Side-chain replacements in an antibody Fv against At5g54830

The target comes from the Arabidopsis thaliana cytochrome b561, DM13 and DOMON domain-containing protein At5g54830: SSLIGHESEFKMLQHQLRGVFTVVDDCSFRVSRFDMLSGSEVHWWGAMSSDFDNMTNDGFVISDQKLNQTFKNSSFIVRLLGNVTWDKLGVVSVWDLPTASDFGHVLLS

The starting Fv is: VH: QVQLQQSGPRLVRPSQTLSLTCAISGDSVSRSTALWNWIRQSPSRGLEWLGYTYYRSKWHNDYAVSVKSRITVNPDTSRNQFTLQLNSVTPEDTALYYCARGTKHWAFDYWGQGTLVTVSS VL: QSALTQPASVSGSPGQSITISCTGTSSDVGNYNYVSWYQQHPDKAPKVLLYYVSNQPSGVSSRFSGSKSGNTASLTISGLQAEDQADYHCSSYTESMTLVFGGGTKLTVL

The site consists mainly of target loops, Q14–Q16, L37–E41 and L97–T99, along with the helical residues F52, T56 and N57. Binder residues are marked VH or VL, and numbering runs sequentially along each chain. Every structure and change in binding here is a prediction, and none is a measurement. Each round alters the incumbent, the best design so far.

Problem. VH S32, in CDR-H1, only grazes target T56 and N57. How does S32N alter the interaction?

Solution. The predicted interaction is enhanced, and the variant becomes the incumbent. Asparagine rests against target T56 and hydrogen-bonds to N57. Its amide probably spans a gap that serine cannot.

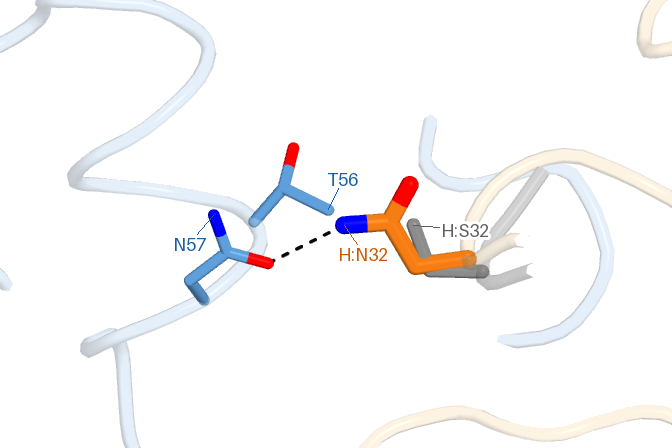
VH S32N with target T56 and N57, showing the old side chain in gray, the new in orange and the target in blue. Throughout, dashed lines are the polar contacts of just the one model drawn; the discussion ignores those that don't recur across predictions.

Problem. VL Y34, in CDR-L1, hydrogen-bonds to target Q14 and H15 and lies against the latter. Is the Y34F version a better binder than the incumbent?

Solution. No, it is predicted to be far poorer. No reliable pose emerges, but phenylalanine lacks only the hydroxyl, which suggests that those hydrogen bonds matter.

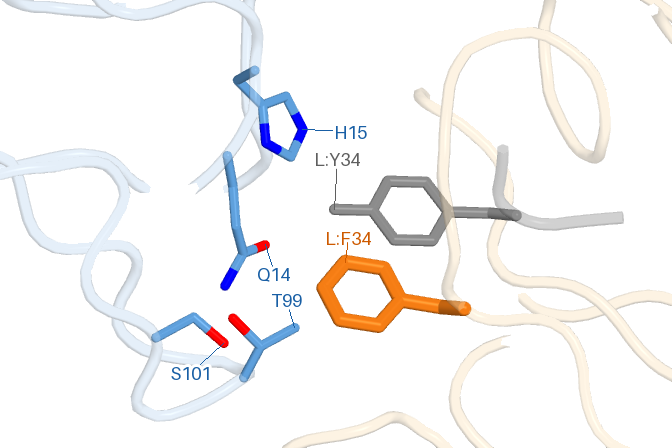
VL Y34F with target Q14, H15, T99 and S101.

Problem. VH T33, in CDR-H1, touches target F52, and VH H60, in CDR-H2, touches target L97. What is the predicted effect of T33W/H60W on binding?

Solution. Negative. VH W60 meets target E41 and L97, but VH W33 leaves F52 and merely brushes P98 and A100. Elsewhere, VH Y52 gains a hydrogen bond to target S40 while VL Y93 loses one to G39. The added bulk may shift the binder, though neither replacement can be blamed alone.

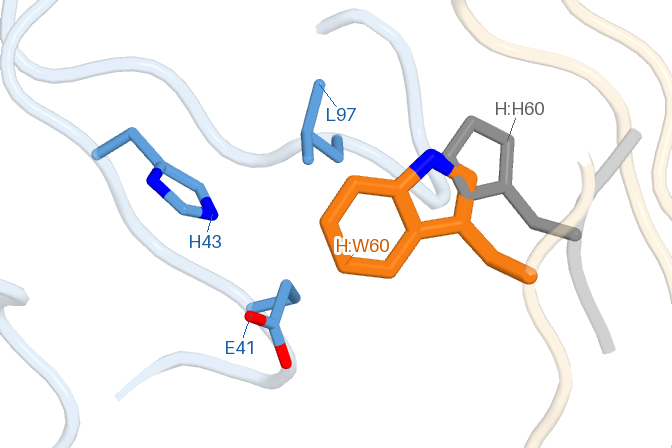
VH H60W with target E41, H43 and L97.

Problem. VH N32 contacts target T56 and N57, while VH H60 lies against target L97. How does N32H/H60N alter the interaction?

Solution. The predicted interaction is greatly diminished, so the incumbent stays. There is no dependable pose to inspect. Losing the amide at VH 32, the ring at VH 60 or both could be responsible.

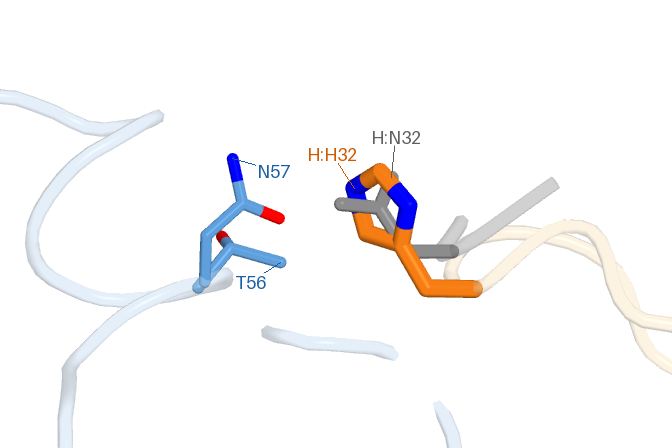
VH N32H with target T56 and N57.

Problem. VH H60 touches target L97, and VL E95, in CDR-L3, scarcely reaches target S38 and T70. Does VH H60Y/VL E95S make a better binder?

Solution. Yes, it is predicted to, and both replacements are carried forward. The tyrosine keeps the contact with target L97, the serine hydrogen-bonds to S38, and VH W106 picks up target P98. A small hydroxyl-bearing residue may suit this loop better than a long, charged one, but the two contributions cannot be separated.

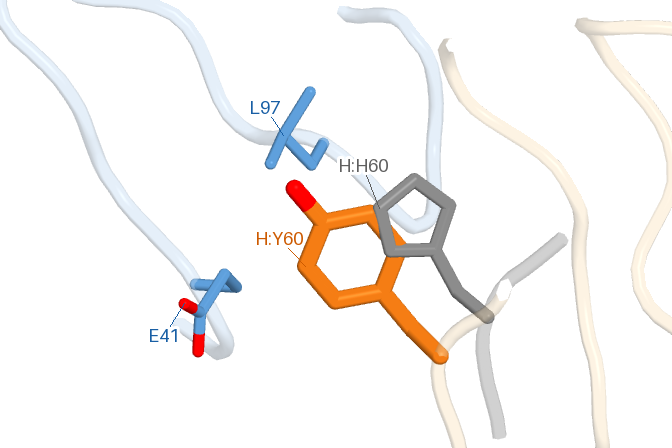
VH H60Y with target E41 and L97.

Problem. VL Y32, in CDR-L1, lies against target H15 and L37 and hydrogen-bonds to the backbone and side chain of S38. VL S95 also bonds to target S38. What is the expected effect of Y32W/S95E?

Solution. Negative, and strongly so. The binder cannot be placed with confidence. Both replacements remove hydroxyls from residues that bond to target S38, a plausible cause, though their shares are unknown.

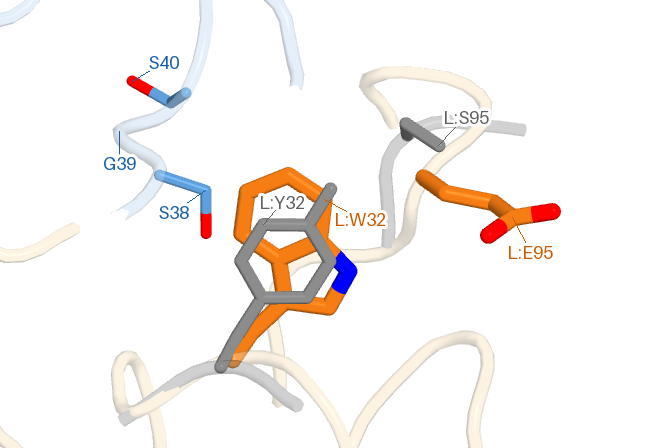
VL Y32W/S95E with target S38, G39 and S40, the old binder overlaid on the new pose.

Problem. VL Y93, in CDR-L3, hydrogen-bonds to the target backbone at G39 and S40. What does Y93T do to the interaction?

Solution. The modelled interaction is diminished. Threonine makes no lasting contact and is probably too short. VL S95 and M97 gain contacts with the same target loop, but VL Y32 slips off target L37, and VL Y34 loses its bond to Q14 and its packing against H15.

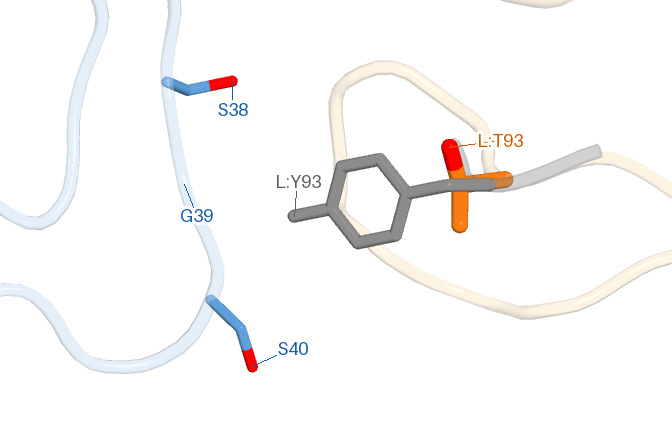
VL Y93T with target S38, G39 and S40.

Problem. VH L35, in CDR-H1, sits against target P98. Is the L35V version a better binder?

Solution. Yes, it is computed to be better and becomes the incumbent. Valine still meets target P98, VL Y93 gains a hydrogen bond to target S40, and VH T33 loses target F52. The smaller side chain may accommodate the proline more easily, although the contacts do not clearly explain the gain.

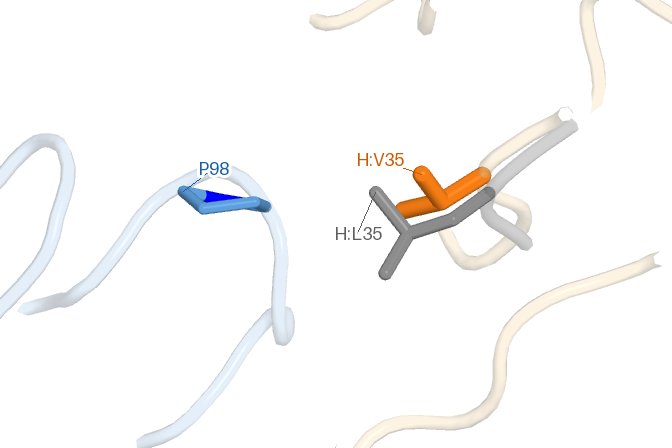
VH L35V with target P98.

Problem. VH K104, in CDR-H3, leans on target T99. What is the predicted effect of K104V?

Solution. Negative, by a wide margin. No trustworthy pose results. Short, branched valine may lack the reach or positive charge that lysine supplies.

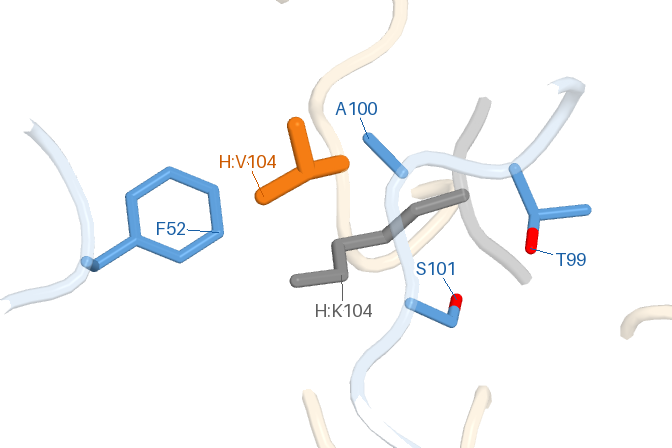
VH K104V with target F52, T99, A100 and S101.

Problem. The incumbent still has VH K104 against target T99. How does K104R alter the interaction?

Solution. The predicted interaction is enhanced, and the replacement is kept. Arginine lies against target F52 and T99 and hydrogen-bonds to the backbone of T99 and A100, while VH T33 regains F52. Arginine preserves length and charge, and its guanidinium group probably engages backbone carbonyls better than lysine's amine.

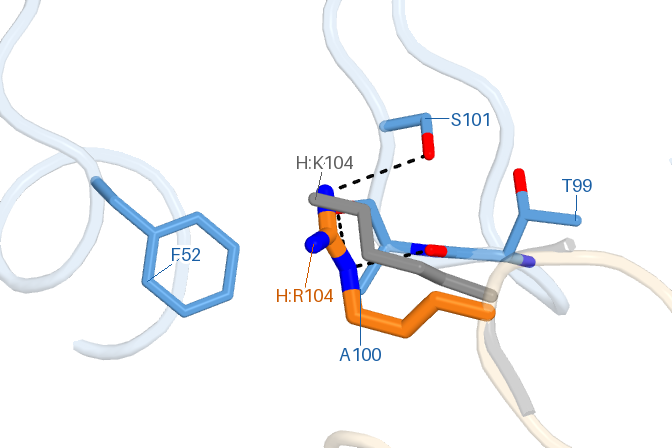
VH K104R with target F52, T99, A100 and S101.

Problem. VL M97, in CDR-L3, has no persistent contact with the target. Is the M97Y version a better binder?

Solution. No, the two are predicted to be about on par, so methionine stays. Tyrosine covers target S38–S40 and hydrogen-bonds to the backbone of N68, and VL S95 adds a bond to target S38. However, VL Y93 loses its bond to target G39, so gains and losses may cancel.

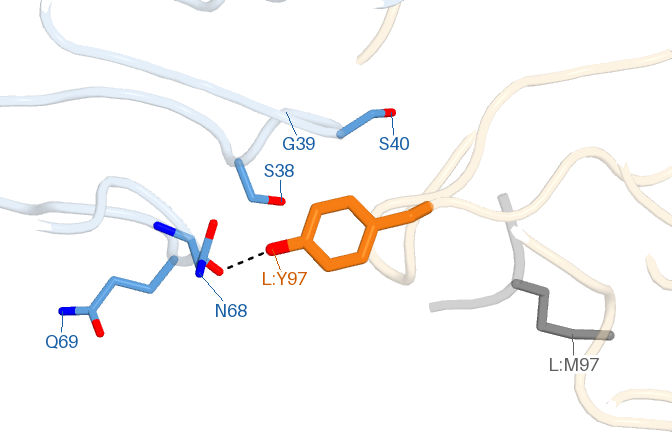
VL M97Y with target S38–S40, N68 and Q69, the old binder overlaid on the new pose.

Problem. VL Y34 bonds to target Q14 and H15 and rests against H15. What is the expected effect of Y34N?

Solution. Negative, and heavily so. Asparagine only skims target H15. CDR-L3 gains contacts, but VH R104 loses its bonds to the target backbone and VH T33 leaves target F52. Taken with Y34F, this suggests that the position needs both a ring and a polar tip.

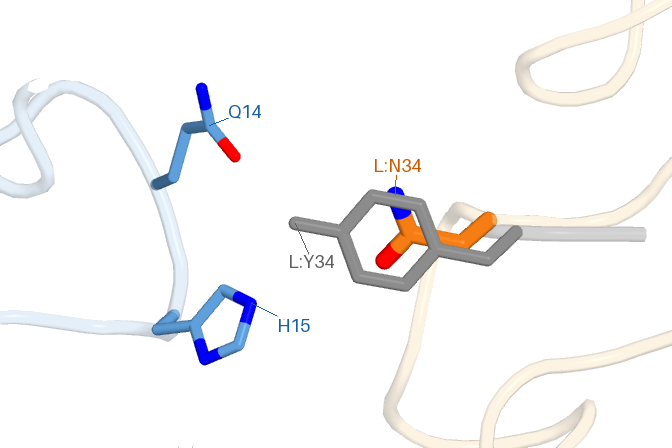
VL Y34N with target Q14 and H15.

Problem. VL M97 still has no stable partner on the target. How does M97H alter the interaction?

Solution. The computed interaction is enhanced, giving a new incumbent. Histidine lies along target S38–S40 and hydrogen-bonds to S38 and the backbone of G39, while VL N31 meets target L37. As with M97Y, VL Y93 loses its bond to target G39, but histidine supplies its own, which may explain the difference.

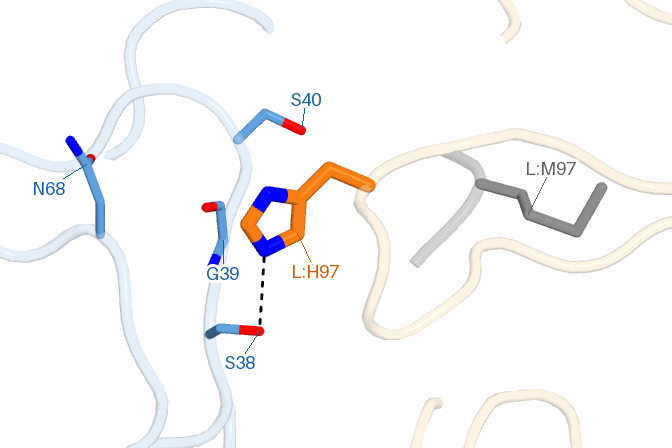
VL M97H with target S38–S40 and N68, the old binder overlaid on the new pose.

Problem. VH Y54, in CDR-H2, presses against target L97 and P98. Is the Y54V version a better binder?

Solution. No, it is predicted to be far poorer. Its pose is uncertain, but valine presumably cannot cover this nonpolar patch as a broad ring does.

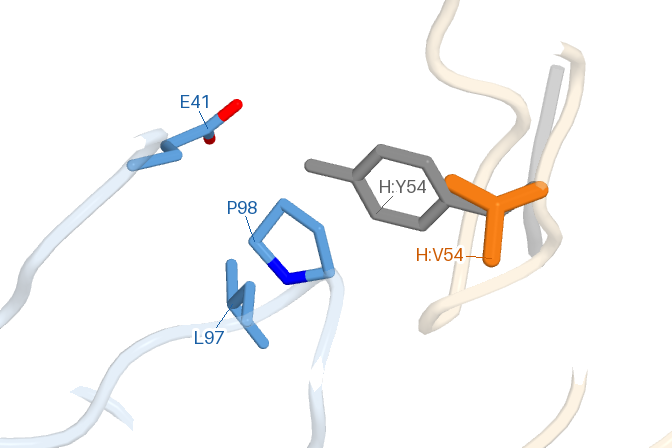
VH Y54V with target E41, L97 and P98.

Problem. VH V35 sits against target P98. What is the predicted effect of V35W?

Solution. Negative, and sharply so. Tryptophan makes only glancing contact with target P98 and T99. Contacts appear at target A100 and S101, but VH R56 loses its packing against target P98, VH Y60 leaves E41, and VH R104 loses its bond to T99. The large ring probably does not fit and displaces its neighbours.

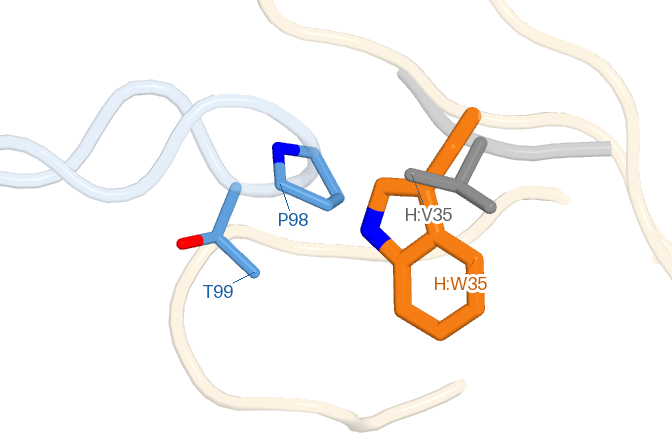
VH V35W with target P98 and T99.

The best design of the series carries VH S32N/L35V/H60Y/K104R and VL E95S/M97H. It is predicted to bind far better than the start, with a confidently modelled interface. Its sequence is: VH: QVQLQQSGPRLVRPSQTLSLTCAISGDSVSRNTAVWNWIRQSPSRGLEWLGYTYYRSKWYNDYAVSVKSRITVNPDTSRNQFTLQLNSVTPEDTALYYCARGTRHWAFDYWGQGTLVTVSS VL: QSALTQPASVSGSPGQSITISCTGTSSDVGNYNYVSWYQQHPDKAPKVLLYYVSNQPSGVSSRFSGSKSGNTASLTISGLQAEDQADYHCSSYTSSHTLVFGGGTKLTVL

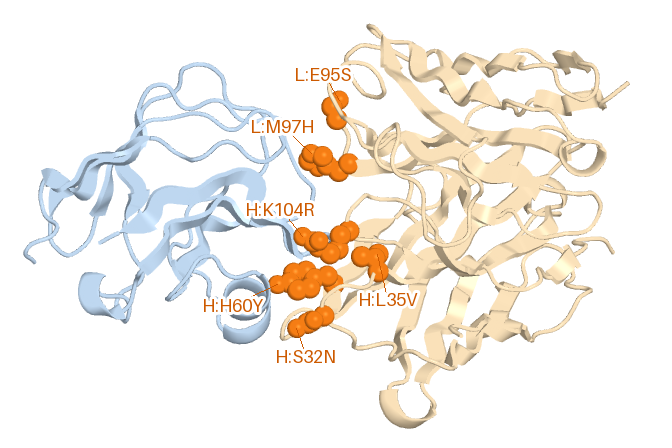
The final complex, with the target pale blue, the binder pale orange and side chains that differ from the start as orange spheres.

What, then, does this target want? Around target L97–A100, the predictions favor a ring at VH 54, compact valine at VH 35, and arginine at VH 104 to reach the backbone. VH R56 and W106 also contact this stretch, though neither is varied. Beside the target's helical residues, they favor asparagine at VH 32.

Against target Q14, H15 and L37–S40, they favor rings that can hydrogen-bond: tyrosine at VL 34 and 93, and histidine at VL 97. Support for VH T33 and Y60 and for VL Y32 and S95 comes only from paired replacements.

The predictions argue against bulk at VH 35, short side chains at VH 54, VH 104 or VL 93, and removing either the ring or the hydroxyl at VL 34.